# The interface between a nanobody and a bacterial SCP-2 protein

The target, an SCP-2 sterol transfer family protein from an unclassified bacterium, has this sequence: MAVTCAEIFARMPEQFDAEVAGDWDAKVAYKIEGEGGGNWAMTVSNGSCSVAQGEVDDATATIITDCETWVGIAEGSVEPTTAFMTGKIRIEGNMADVMKAQKVIKRADA

The starting binder, a nanobody of 114 residues, has this sequence: DVQLQESGGGLVQAGGSLRLSCAASGSTNNIYALGWWRQAPGKEREFVARIALFRPTTLADSVKGRFTISIDSAENTLALQMNRLKPEDTAVYYCFARTSRSYWGQGTQVTVSS

Numbering is sequential along each chain and follows no antibody scheme. All structures and binding outcomes here are computed predictions, and none is measured in an experiment.

The site is largely helical and hydrophobic. In the starting model, the binder's CDR2 meets a patch that includes target W70, I73, P80, F84, V98 and M99. CDR1 reaches target T81, F84 and M95, as well as E92 on a neighbouring strand, while the framework touches target A96, D97 and M99. Each step edits the running best, which is initially the starting binder.

## Around the three CDR loops

Step 1 makes I31→L + I51→W + T57→P, and the result is predicted to be a far poorer binder than the running best. Beforehand, I31 in CDR1 rests on target M95. In CDR2, I51 grazes target M99 and K103, and T57 hydrogen-bonds to that lysine. The variant has no reliable placement on the target. Tryptophan may crowd the loop, and proline lacks threonine's hydroxyl, but the effects of the edits cannot be separated.

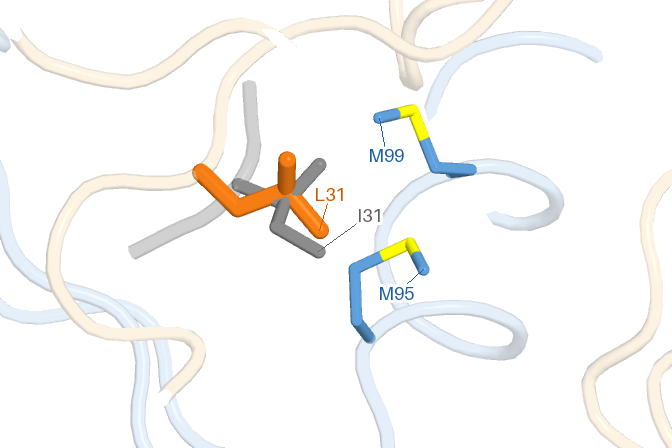
I31→L, laid onto the earlier pose, with the old side chain gray, the new one orange, and target M95 and M99 blue. The close-ups each come from a single predicted structure, whose polar contacts are dashed; some don't hold up in repeat predictions, and the text doesn't count them.

Step 2 makes S100→Y, which is classed as about neutral for predicted affinity. Serine at this CDR3 position only brushes target M85, and tyrosine does the same. An aromatic ring can pack well against methionine, but this one apparently finds little extra surface to cover. The edit is not kept.

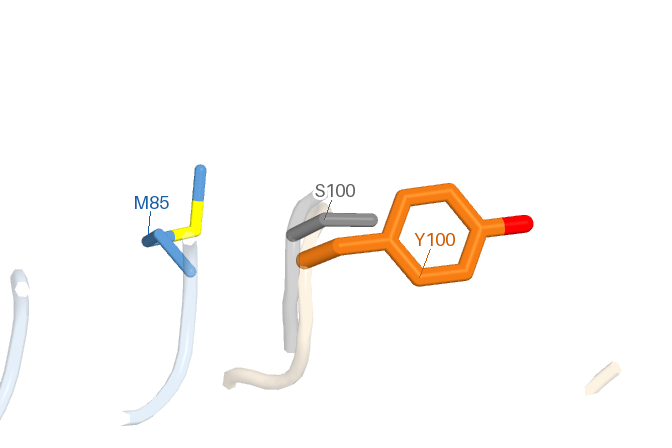
S100→Y beside target M85.

Step 3 introduces N29→G + F54→Y + P56→S, producing a large predicted loss in binding. In the running best, N29 of CDR1 lies against target E92, and P56 of CDR2 skims target K103. Binder F54 sits in a pocket formed by target W70, I73, P80, F84, I89 and Q102. The variant's pose is uncertain. Burying a hydroxyl in that mostly nonpolar pocket could be costly, as could the flexibility that glycine and serine add to the loops.

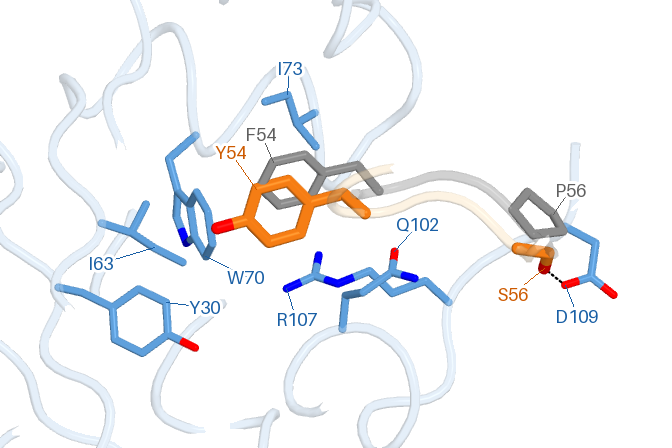
F54→Y + P56→S with target residues including I63, W70, I73, Q102 and R107.

Step 4 sets N29→G + L34→F + T57→V against the running best, and the prediction is far worse. The original residues contact target E92, M95 and K103 respectively, and no dependable complex emerges without them. Valine keeps threonine's shape but cannot make its side-chain hydrogen bond, and phenylalanine may be too bulky for position 34 in CDR1. Any of the edits could be responsible.

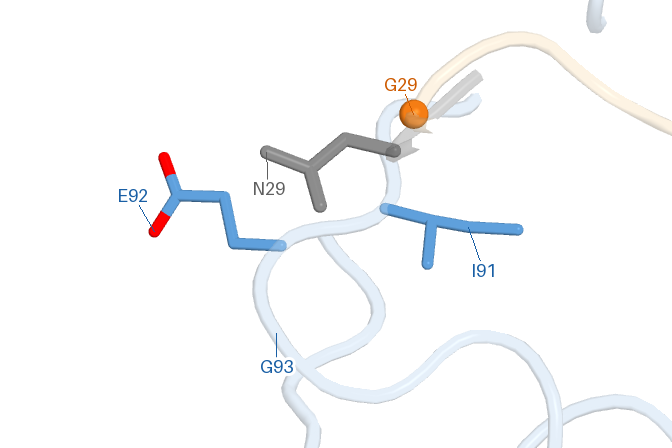
N29→G near target I91, E92 and G93.

In step 5, the binder with R98→Y is predicted to underperform the running best by a wide margin. R98 in CDR3 makes only glancing contact with target M85, yet the variant cannot be placed with confidence. The contacts do not explain this loss, although the arginine may support the binder's own loop structure. The starting binder remains the running best.

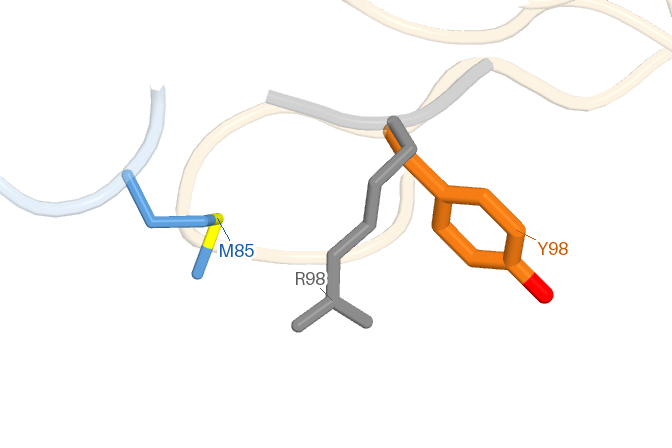
R98→Y beside target M85.

## CDR2 and the hydrophobic patch

If the binder is edited by L53→S, as in step 6, it is expected to bind about as strongly as before. Leucine at this CDR2 position touches target F84, I91, V98, M99 and Q102, whereas serine keeps only F84. Elsewhere, binder N30 gains a backbone-to-backbone hydrogen bond with target I91, and framework N76 comes to rest on target M95. These gains plausibly offset the lost hydrophobic packing. The edit is not carried forward.

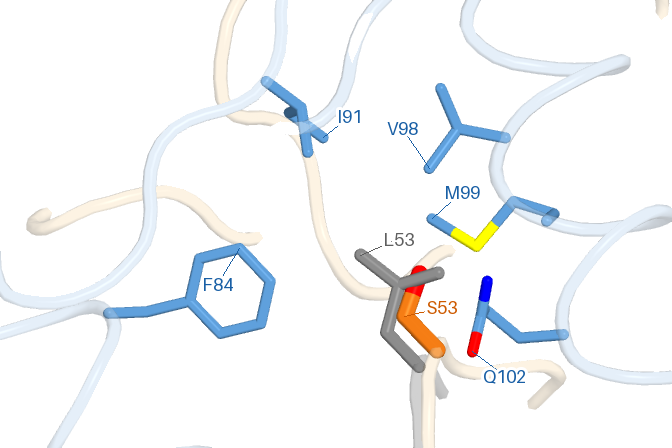
L53→S with target F84, I91, V98, M99 and Q102.

Step 7 makes L53→V, giving a binder predicted to be better than the running best. Valine gives up target I91 but retains F84, V98, M99 and Q102. Binder N30 again forms its backbone bond with target I91 and also lies against target R90, while binder I51 packs against target M99. Taken with the serine result, this suggests that a shorter side chain lets CDR1 reach the strand, and that valine allows this while preserving most of the nonpolar contact. V53 is carried forward.

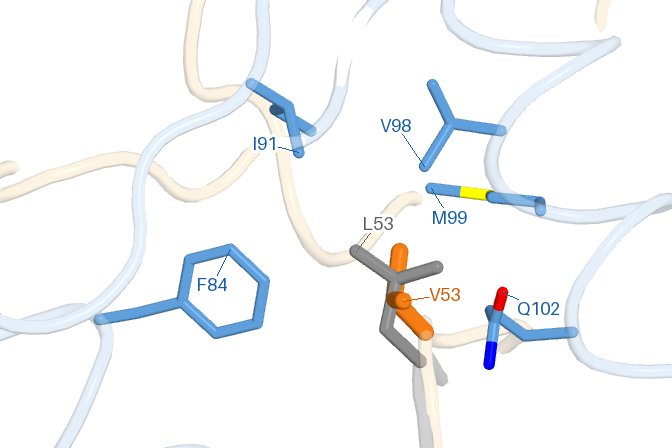
L53→V with target F84, I91, V98, M99 and Q102.

Step 8 makes N30→A + L34→V + F54→I, which is predicted to be strongly affinity-reducing. Before the edits, binder N30 bonds to the backbone of target I91 through both its main chain and its side chain. Binder L34 covers target M95 and M99, and F54 occupies its pocket. No trustworthy pose remains afterwards. Alanine removes the amide and the other edits shrink hydrophobic side chains, so several losses may combine.

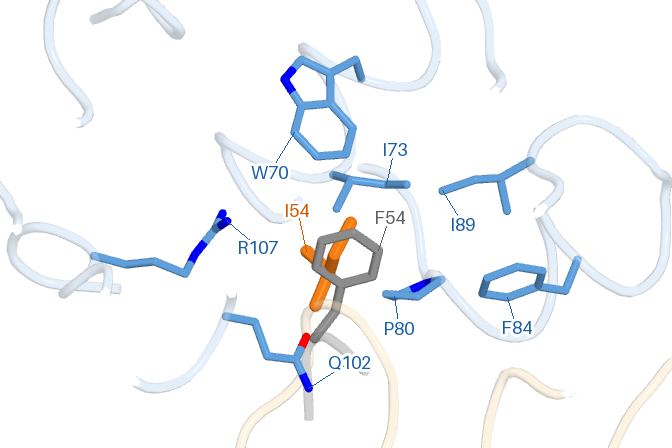
F54→I with target residues including W70, I73, P80, F84 and I89.

Introduced into the running best in step 9, T57→W produces a predicted gain in binding. The threonine's hydrogen bond to target K103 gives way to packing against both M99 and K103. The broad indole ring probably suits methionine and the aliphatic stem of lysine well enough to outweigh the lost bond. Framework I71 also gains a backbone hydrogen bond to target K100, while binder I51 loses its packing against target K103. W57 joins V53 in the running best.

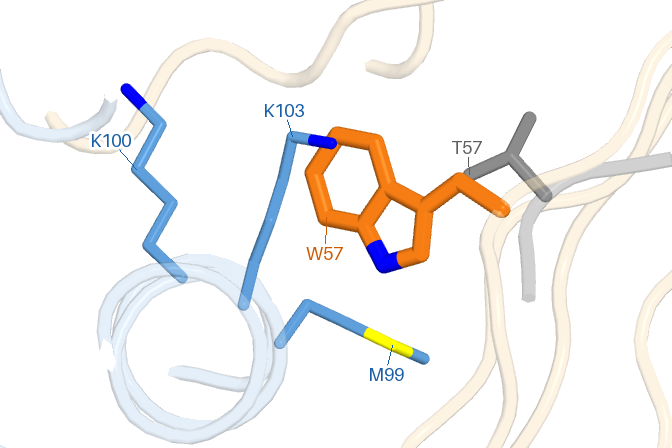
T57→W with target M99, K100 and K103.

## The surface around target M95, M99 and F84

Step 10 compares I31→P with the running best, and modelled binding is much worse. Isoleucine lies against target M95, whereas the proline variant has no well-defined binding position. Proline restricts the backbone and removes its amide hydrogen, so it may distort CDR1 immediately beside the bonds made by binder N30.

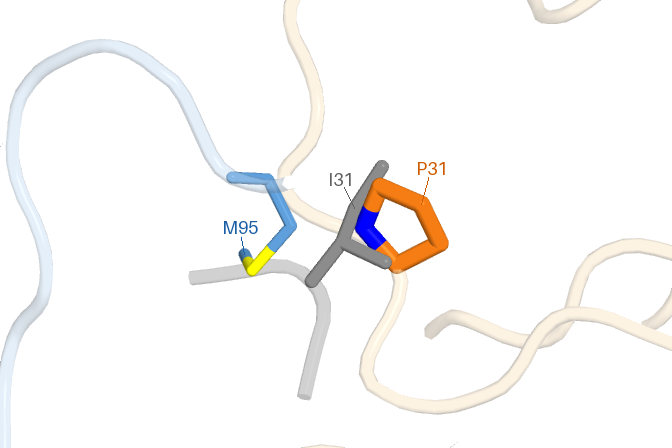
I31→P beside target M95.

In step 11, the binder with A52→G falls far short of the running best in predicted binding. This CDR2 alanine scarcely reaches target M99, yet the modelled complex becomes unreliable without its methyl group. Direct contact does not account for the result. Glycine may instead loosen the backbone that presents binder V53 and F54.

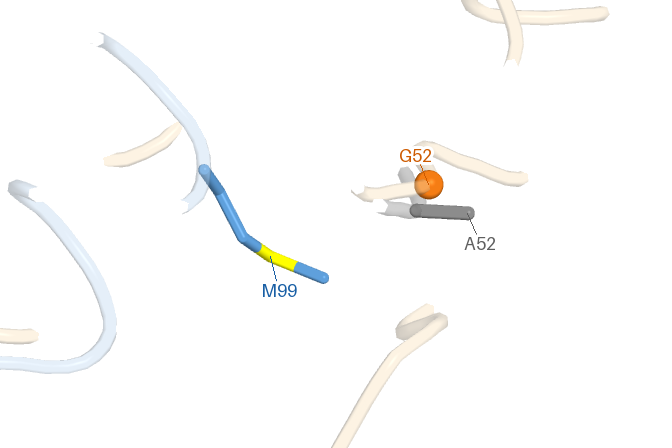
A52→G beside target M99.

If the binder is edited by L34→S + I51→F + F54→L, as in step 12, it is expected to bind far less strongly. Binder L34 and I51 ordinarily meet target M95 and M99 respectively, and F54 fills the pocket beside target W70. The new contacts are uncertain. A polar group at 34, extra bulk at 51 and the loss of the ring at 54 could each spoil the hydrophobic fit.

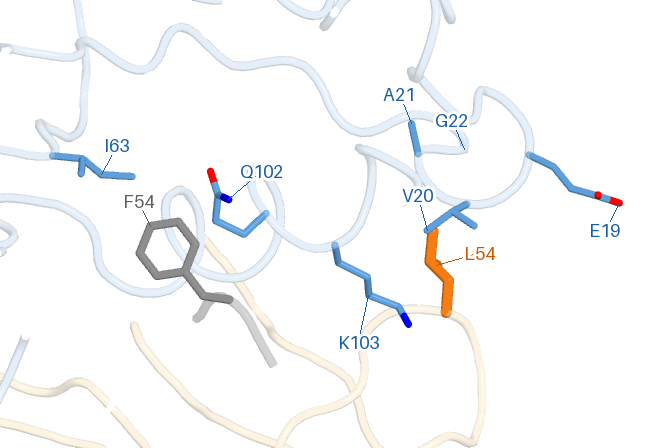
F54→L, laid onto the earlier pose, with target residues including V20, I63, Q102 and K103.

Step 13 makes I31→F + Y32→R + S100→L, and the prediction is a much poorer binder. In the running best, I31 contacts target M95, Y32 lies on target T81 and F84, and S100 is just within reach of target M85. The variant finds no convincing pose. Phenylalanine may crowd the methionine, and arginine brings charge to an uncharged surface, but neither effect is isolated here.

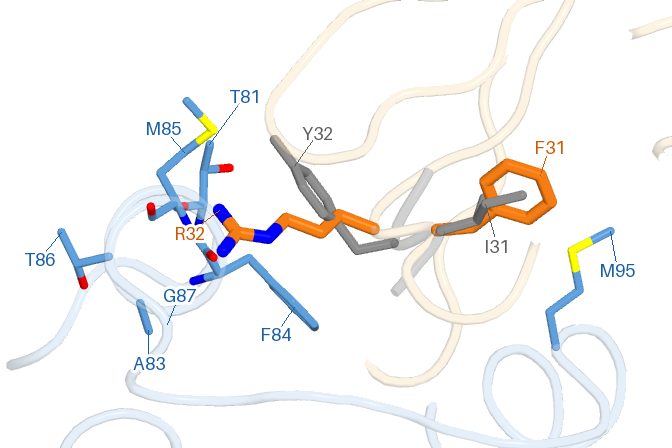
I31→F + Y32→R, laid onto the earlier pose, with target residues including T81, F84, M85 and M95.

Step 14 makes N30→Q + L34→R + I51→L, classed as sharply reducing predicted affinity. The replaced residues engage the target at R90 and I91, at M95, and at M99 respectively, and the contacts of their replacements cannot be assigned. Glutamine's extra methylene could carry its amide past the strand backbone, arginine seems ill suited to a methionine surface, and leucine changes the branching at 51. Their individual shares are unknown.

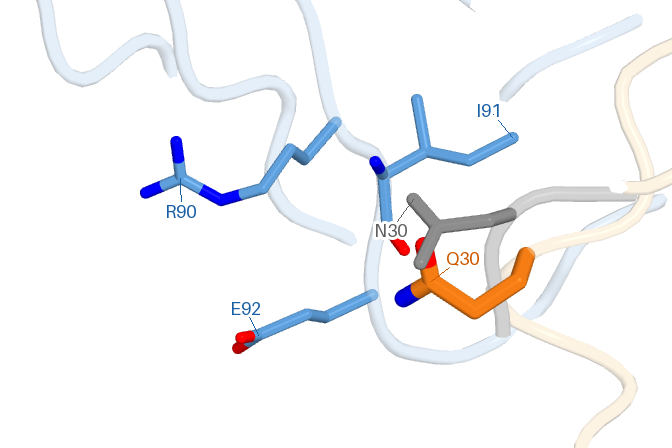
N30→Q, laid onto the earlier pose, with target R90, I91 and E92.

Introduced alone in step 15, L34→D produces a large loss in computed binding. Leucine packs against target M95, and with aspartate the binder's placement becomes doubtful. A short carboxylate would probably have to shed water here without gaining a polar partner. This isolates position 34 as sensitive, consistent with the losses in the combinations that put phenylalanine, valine, serine or arginine there.

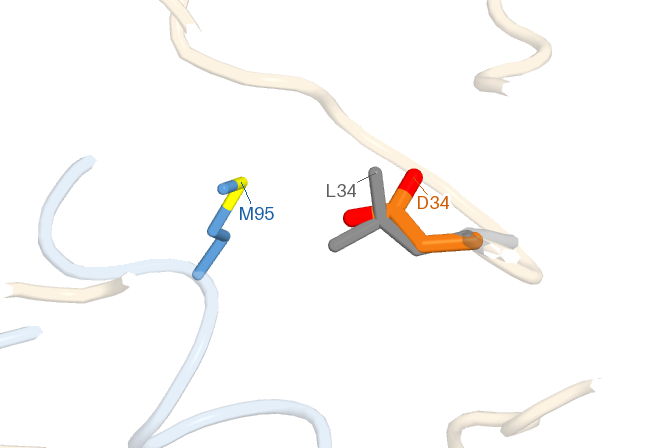
L34→D, laid onto the earlier pose, beside target M95.

Step 16 weighs Y32→V against the running best, and the predicted outcome is far worse. Tyrosine spans target T81 and F84, while the valine variant yields no credible arrangement. A small branched side chain probably cannot replace the reach and flat face of the ring. The running best still differs from the start only by V53 and W57.

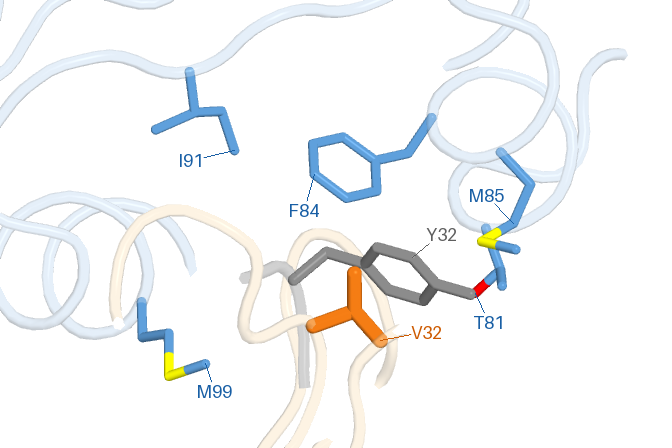
Y32→V with target T81, F84, M85, I91 and M99.

## CDR1, CDR3 and the rim of the site

In step 17, the binder with I31→V + A33→E + S100→K is predicted to outbind the running best. In CDR1, V31 keeps isoleucine's contact with target M95, and E33, like the alanine before it, only grazes target M99. In CDR3, binder K100 packs against target M85, which serine hardly reached. Valine preserves a branched hydrophobic shape, and lysine's long stem may add useful packing, but no single edit can be credited. All three are carried forward.

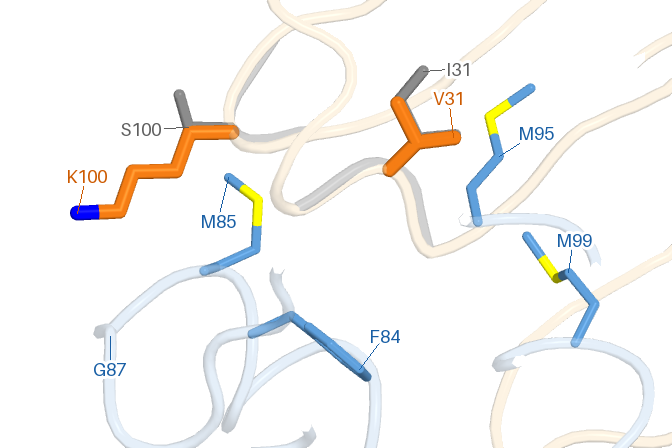
I31→V + S100→K with target F84, M85, G87, M95 and M99.

If the binder is edited by N30→Y, as in step 18, it is expected to bind much less strongly. Tyrosine keeps the contact with target R90 and adds G87, but loses asparagine's main-chain and side-chain hydrogen bonds to target I91. Binder N29 takes over the bonding to I91 and gives up target E92 and G93. Binder Y32 gains target M85, while framework A24 loses target M95. CDR1 thus appears to slip along the strand into a less favorable register, and the edit is not kept.

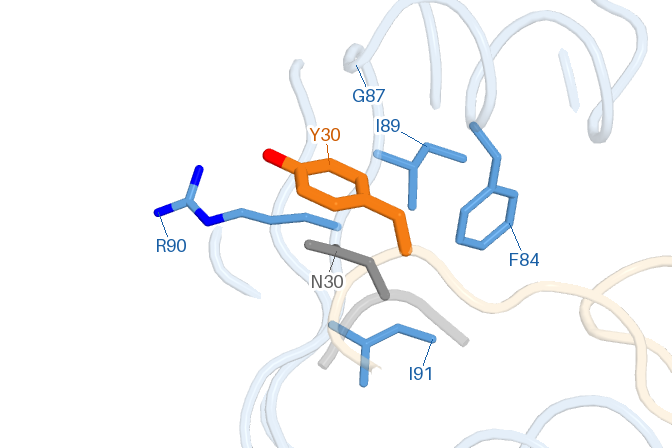
N30→Y with target F84, G87, I89, R90 and I91.

## The interface as a whole

The best design overall carries I31→V + A33→E + L53→V + T57→W + S100→K. It is predicted to bind far better than the starting binder, and its interface is modelled with confidence.

Its sequence is: DVQLQESGGGLVQAGGSLRLSCAASGSTNNVYELGWWRQAPGKEREFVARIAVFRPWTLADSVKGRFTISIDSAENTLALQMNRLKPEDTAVYYCFARTKRSYWGQGTQVTVSS

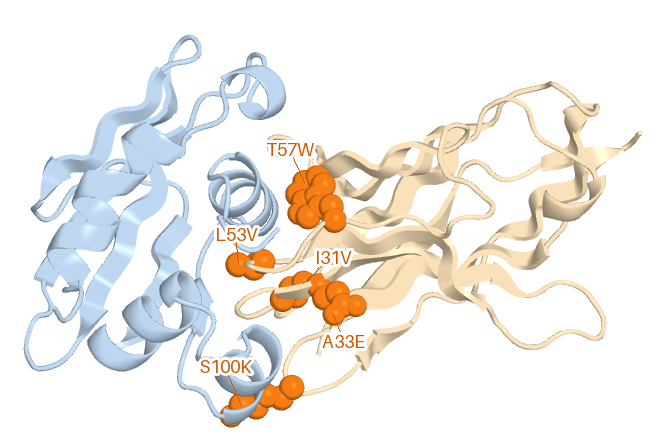
The final complex, with the target pale blue, the binder pale orange, and side chains that differ from the start as orange spheres.

The predictions favor a binder that covers the target's hydrophobic patch while bonding to the adjacent strand. In CDR2, they favor compact, nonpolar valine at 53 and a broad tryptophan at 57, lying over target M99 and K103. They are also consistent with keeping F54 in the pocket beside target W70 and I51 against target M99, although neither is edited alone.

In CDR1, the models favor asparagine at 30 for the backbone of target I91, an aromatic ring at 32 for target T81 and F84, and aliphatic side chains for target M95, namely valine or isoleucine at 31 and leucine at 34. Framework I71, S73 and N76 add further hydrogen bonds but remain untested. Binder position 100 appears more permissive, accommodating serine, tyrosine or lysine.

The predictions disfavor a bulky ring at binder position 30, proline at 31, a small branched residue at 32 and negative charge at 34. They also disfavor glycine at 52 and tyrosine at 98, so slight contact with this target is no assurance that a residue can be freely replaced.